Researcher: The target is translation initiation factor 2 from Eubacteriales, possibly just one domain of it.

Target sequence: MEKFENMTKQELEMKLQELKDLHEEVLEEREMILGQRNVHLSSRLVTKYAKEIAEIEANIAFVEALIAQRDR

Starting minibinder: HPPPPPNEKKQELLFQAMLALRKLRKAIRLMKKLKKQGDKSSQRSFMKLAFIAMALIRAIKELAKFLGPDERRKIEKIIQKAKRKFRKLIASQ

Modeller: All structures and binding effects here are computed rather than measured, so they may be mistaken.

Researcher: The first trial is Arg22Tyr, in the binder's first helix. What happens?

Modeller: Predicted binding is reduced. Binder Arg22 forms salt bridges with target Glu29 and Glu52, although it also lies near the positive Lys48. With tyrosine, the binder has no reliable placement on the target. A neutral ring cannot replace those charge pairs, which probably explains the loss. The starting design remains the parent sequence, the one each new mutation is made on and compared with.

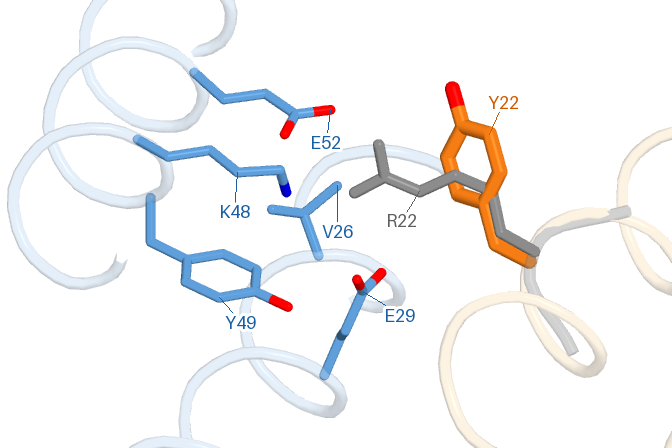
Arg22Tyr, with the variant laid onto the earlier pose, shows the old side chain in gray, the new one in orange, and target residues including Glu29, Lys48 and Glu52 in blue. In every panel, a dashed line is a polar contact in that particular model; the discussion ignores those that don't recur across predictions.

Researcher: What about Lys81Leu, in the third helix?

Modeller: It scores below the parent sequence and is dropped. The binder's lysine pairs with target Glu28, whereas the leucine variant cannot be positioned with confidence. Leucine suits a helix, but it offers a carboxylate neither a charge nor a hydrogen bond, so the missing salt bridge is the likely cause.

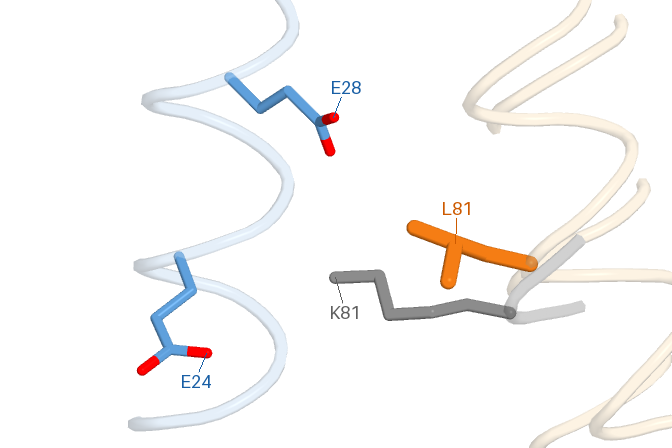
Lys81Leu is shown with target Glu24 and Glu28.

Researcher: Back in the first helix, how does Arg29Met fare?

Modeller: The modelled interaction gets weaker. Binder Arg29 makes a salt bridge to target Glu25, and with methionine the docking becomes uncertain. Methionine is also long and flexible, which suggests that reach alone is insufficient and the charged tip matters. Arginine stays.

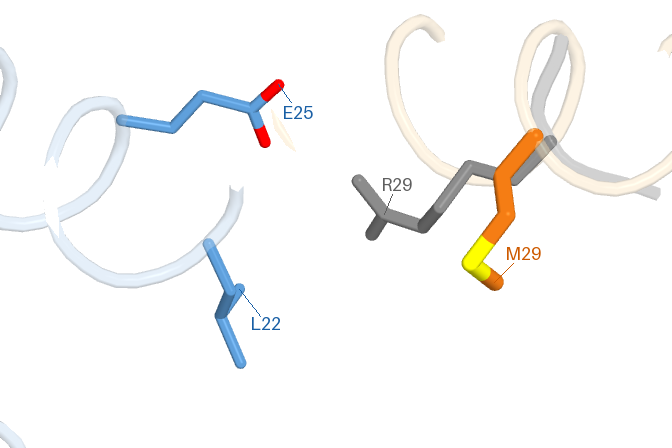
Arg29Met is shown with target Leu22 and Glu25.

Researcher: And Lys36Met, further along that helix?

Modeller: Predicted binding is essentially unchanged. Lysine and methionine both just graze target Met14. This binder position lies at the fringe and has no salt bridge to lose, so removing its charge seems to cost little. With no gain, the mutation is not kept.

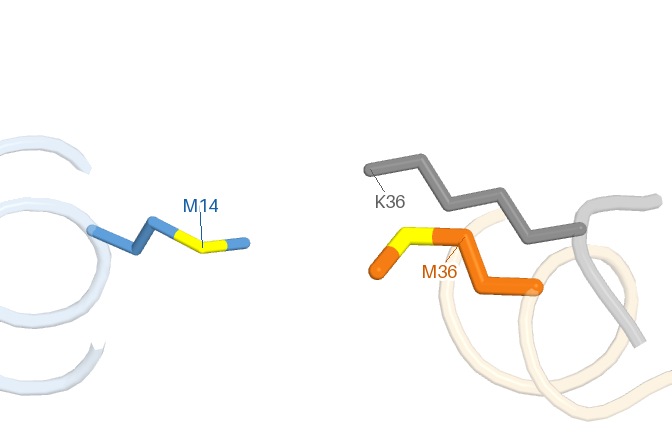
Lys36Met is shown with target Met14.

Researcher: What does Leu14Phe do in the first helix?

Modeller: It scores about level with the parent sequence. Binder Leu14 rests against target Met32, Ile33 and Gln36, a largely hydrophobic patch. Phenylalanine keeps Met32 and Gln36 but loses Ile33. Elsewhere, binder Ile78 meets target Met32 as binder Lys74 leaves it, while binder Arg22 and Arg29 settle against target Glu29 and Leu22, respectively. The gains and losses may simply cancel, and leucine is retained.

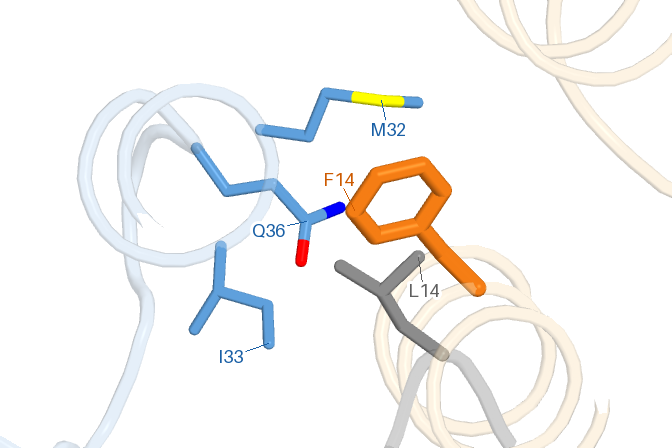
Leu14Phe is shown with target Met32, Ile33 and Gln36.

Researcher: And Leu14Pro at the same position?

Modeller: The modelled interaction gets much weaker, so it is discarded. Leucine's fit against target Met32, Ile33 and Gln36 gives way to a complex with no dependable arrangement. Proline has less hydrophobic reach and lacks the backbone hydrogen that a helix needs, so it may disturb both the contact and the helix carrying it.

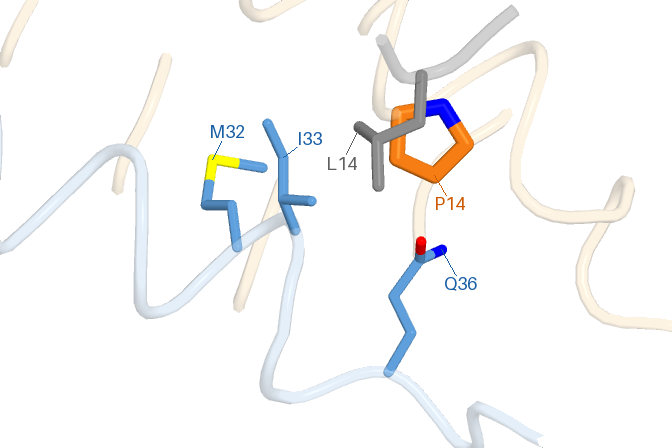
Leu14Pro is shown with target Met32, Ile33 and Gln36.

Researcher: Next door is Phe15Ile. How does that compare?

Modeller: It outperforms the parent sequence in silico. Binder Phe15 lies against target Leu45, while isoleucine only brushes Leu45 and Ile33. Nearby, binder Gln11 gains contact with target Gln36. The smaller side chain may let the helix seat more comfortably, though its own contacts do not explain the gain. Phe15Ile is carried forward into the new parent sequence.

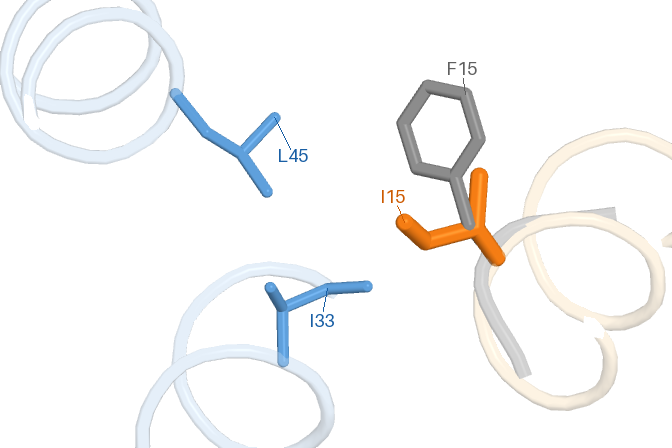
Phe15Ile is shown with target Ile33 and Leu45.

Researcher: What comes of Gly68Glu, in a binder loop?

Modeller: There is no appreciable change in predicted binding. Neither glycine nor glutamate makes lasting contact with the target, so the added charge presumably just meets solvent. Glycine stays.

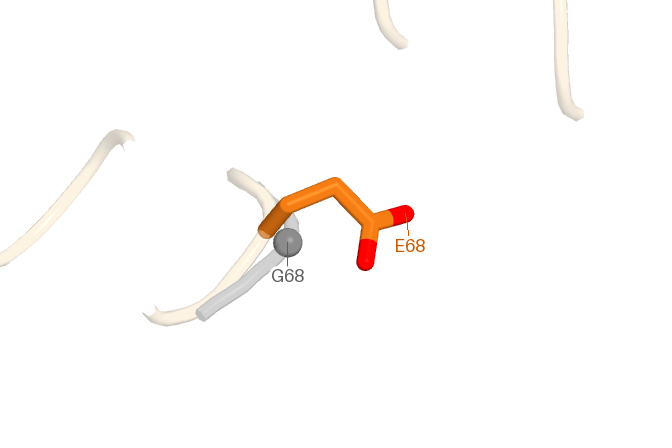
Gly68Glu is shown with no target residue close enough to be drawn.

Researcher: How about Arg25Gln, in the first helix?

Modeller: Predicted binding is sharply reduced. Binder Arg25 lies along target Glu25, hydrogen bonds to its backbone and forms a salt bridge with target Glu28. The glutamine variant finds no convincing pose. Glutamine can still donate hydrogen bonds, but it is shorter and neutral, and this acidic stretch appears to need arginine's reach or charge. The mutation is rejected.

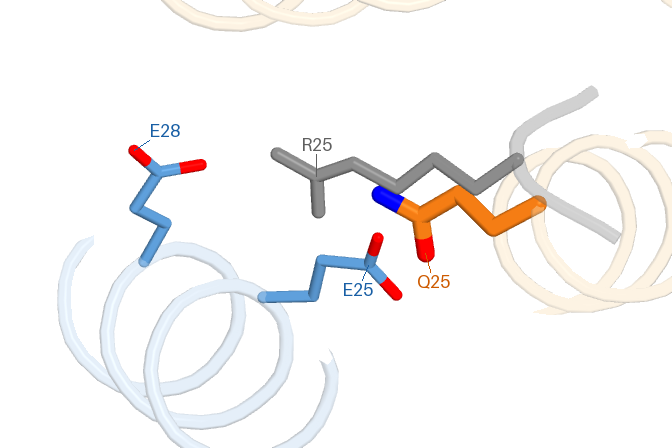
Arg25Gln is shown with target Glu25 and Glu28.

Researcher: What is the effect of Asn7Gln, at the start of that helix?

Modeller: The modelled interaction is about as strong as before. Binder Asn7 touches target loop residues Asn38 and Val39 and hydrogen bonds to the Asn38 backbone. Glutamine holds no steady contact, and binder Gln11 also loses its hydrogen bond to the backbone of target His40. These loop contacts therefore seem to contribute little, but there is no gain to carry forward.

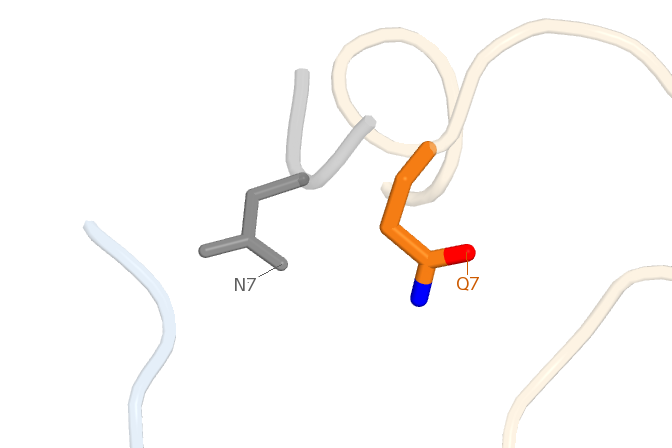
Asn7Gln is shown with the old binder laid onto the new pose and no target residue near enough to be drawn.

Researcher: In the third helix, how does Glu71Asp do?

Modeller: Predicted binding is improved, and this becomes the parent sequence. The mutation shortens the side chain while keeping its charge, and both residues only skim target Met32 and Gln36. Elsewhere, binder Ile15 now nestles against target Ile33, and the bond from binder Gln11 to the target His40 backbone is lost. A small adjustment in seating could be responsible, but the contacts at position 71 give no clear reason.

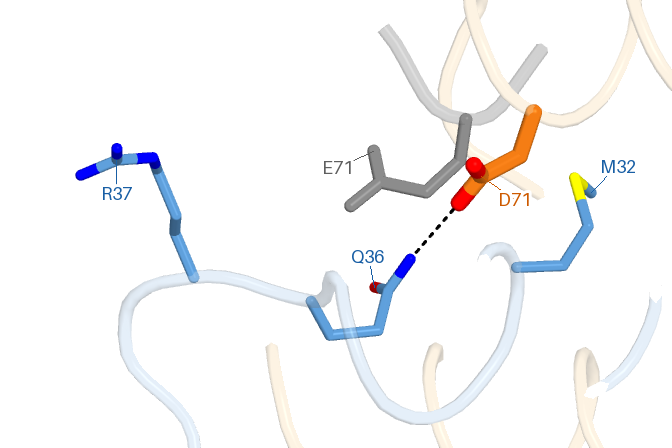
Glu71Asp is shown with target Met32, Gln36 and Arg37.

Researcher: What happens with Arg22Glu?

Modeller: It scores far below the parent sequence and is set aside. Glutamate gains a salt bridge to target Lys48, but gives up arginine's bridges to target Glu29 and Glu52 and puts a like charge beside Glu52. The binder shifts, bringing its Arg25 to target Val26 and Glu29, and moving its Gln11 from target Val39 to Asn38. Binder Leu14 loses target Met32, and binder Ile15 loses target Ile33. Together with the tyrosine result, this suggests that matching the glutamates matters more than accommodating the lysine.

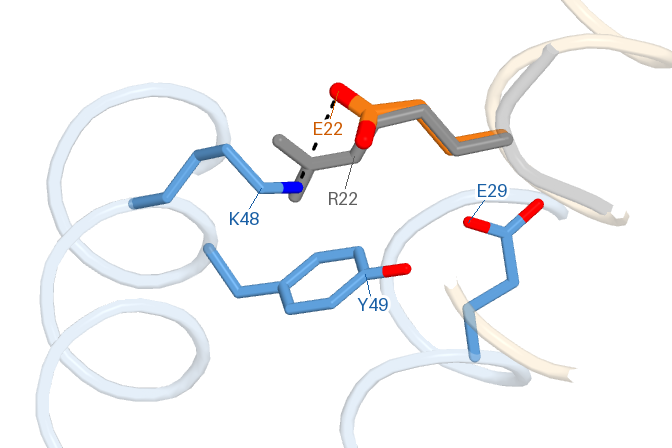
Arg22Glu is shown with the old binder laid onto the new pose, beside target Glu29, Lys48 and Tyr49.

Researcher: And Met18Phe, in the middle of the first helix?

Modeller: The modelled interaction gets much stronger. Phenylalanine touches the same target residues as methionine: Glu29, Met32 and Ile33. Around it, binder Gln11 gains a hydrogen bond to the target Ile33 backbone, binder Leu14 gains contact with Ile33, and binder Arg25 adds a salt bridge to target Glu25. A broad, rigid ring plausibly fills this site better than a flexible chain and steadies its neighbours. Met18Phe joins Phe15Ile and Glu71Asp in the parent sequence.

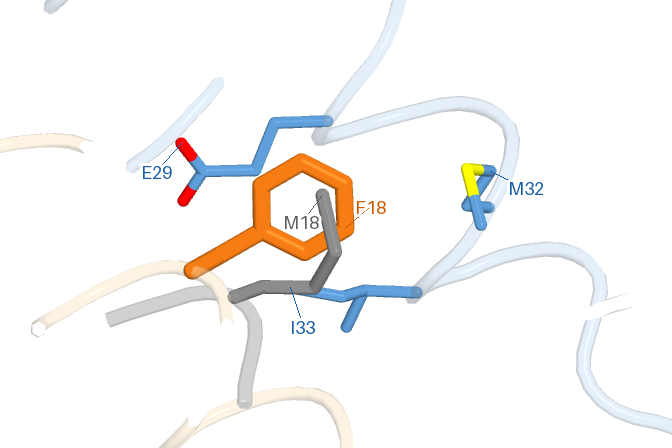
Met18Phe is shown with target Glu29, Met32 and Ile33.

Researcher: How does Ile75Tyr turn out, in the third helix?

Modeller: It underperforms the parent sequence in silico by a wide margin. Tyrosine still touches target Met32, as isoleucine does, but the binder moves. New contacts include binder Phe18 with target Tyr49 and binder Leu21 with target Met32. Meanwhile, binder Glu8 leaves target Val39, and binder Gln11 loses target Gln36 and its hydrogen bond to the Ile33 backbone. The ring is probably too bulky for the original arrangement, so isoleucine stays.

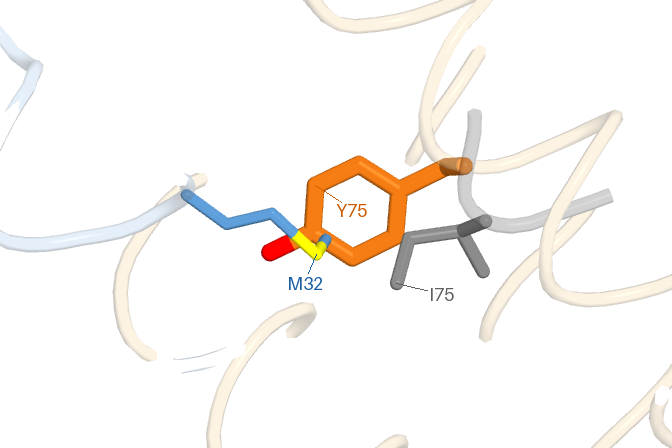
Ile75Tyr is shown with target Met32.

Researcher: What does Arg25Gln do now that the parent sequence contains Asp71 and Phe18?

Modeller: Predicted binding is reduced again, though less severely. Glutamine remains against target Glu25 but lacks arginine's salt bridges to target Glu25 and Glu28. The rest of the interface may now hold the binder in place better, yet contact without charge still seems a poor substitute. Arg25 is kept.

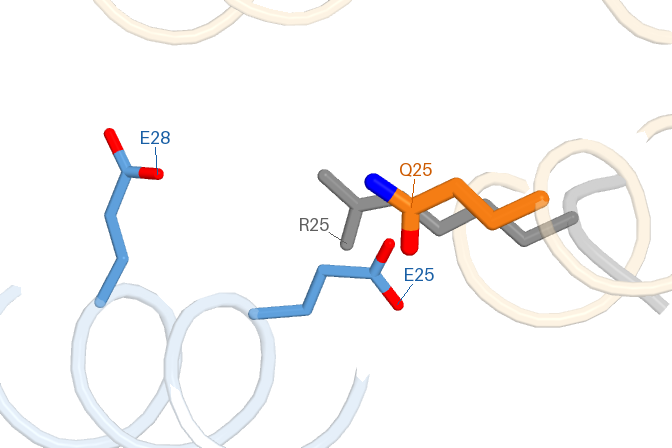
Arg25Gln is shown on this parent sequence with target Glu25 and Glu28.

Researcher: What about Lys74Arg, in the third helix?

Modeller: The two designs score much the same. Both side chains lean on target Met32, and arginine adds a salt bridge to target Glu31. An exposed charge pair can be worth little once the cost of displacing water is paid, which may be the case here. The parent sequence keeps lysine.

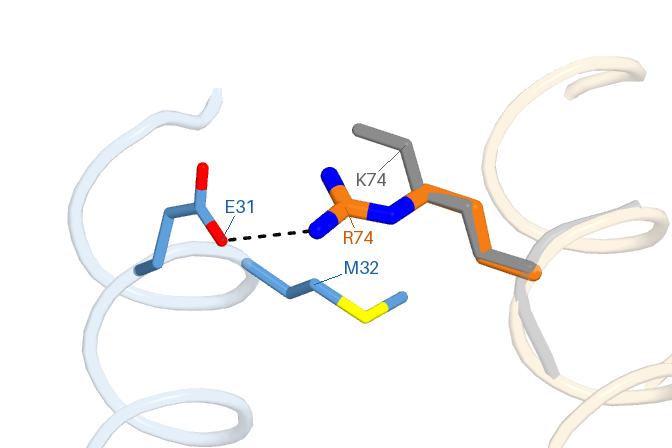
Lys74Arg is shown with target Glu31 and Met32.

Researcher: And Leu14Asn, in the first helix?

Modeller: The modelled interaction weakens greatly, and the mutation is dropped. Leucine covers target Met32, Ile33 and Gln36, while asparagine leaves the binder's placement unresolved. A short polar amide suits this greasy patch poorly and is also less favorable in a helix. Given the phenylalanine and proline results, the position seems to need a sizeable hydrophobic residue that supports the helix.

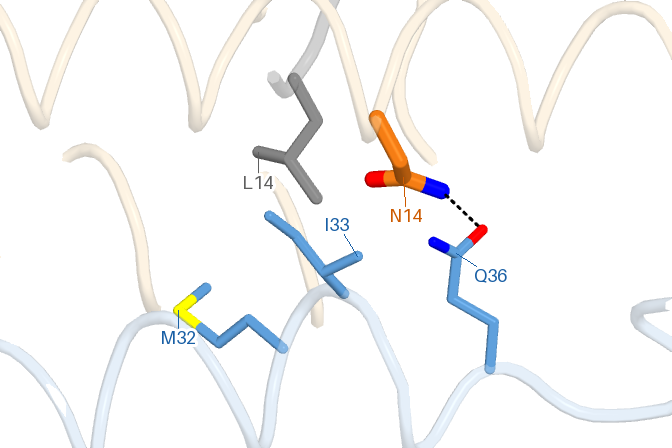
Leu14Asn is shown with target Met32, Ile33 and Gln36.

Researcher: Which design comes out best overall?

Modeller: The one combining Phe15Ile, Glu71Asp and Met18Phe. It scores far above the starting design, and its interface is predicted with confidence. In that complex, binder Asp71 also hydrogen bonds to target Gln36.

Final sequence: HPPPPPNEKKQELLIQAFLALRKLRKAIRLMKKLKKQGDKSSQRSFMKLAFIAMALIRAIKELAKFLGPDDRRKIEKIIQKAKRKFRKLIASQ

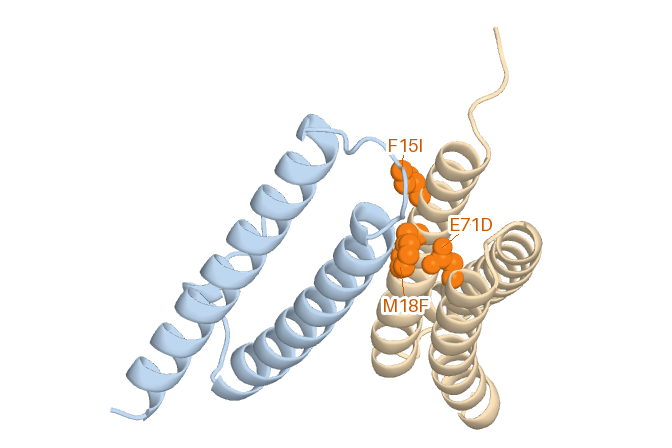
The final complex shows the target in pale blue, the binder in pale orange and the side chains that differ from the start as orange spheres.

Researcher: So what does this target want from a binder?

Modeller: The predictions favor well-fitted hydrophobic residues around target Met32 and Ile33, with positive charges facing the neighbouring glutamates. On the binder, that means phenylalanine at 18, leucine or phenylalanine at 14, and isoleucine rather than an aromatic ring at 15 and 75. Aspartate is preferred to glutamate at 71.

For the acidic surface, they favor binder Arg22 facing target Glu29 and Glu52, binder Arg25 facing target Glu25 and Glu28, and binder Arg29 facing target Glu25. Binder Lys81, which pairs with target Glu28 in the starting design, is also worth keeping. The substitutions tried at binder positions 7, 36, 68 and 74 make little predicted difference. The changes to avoid are neutralizing those arginines or Lys81, reversing the charge at 22, placing proline or a small polar residue at 14, and crowding position 75 with a bulky ring.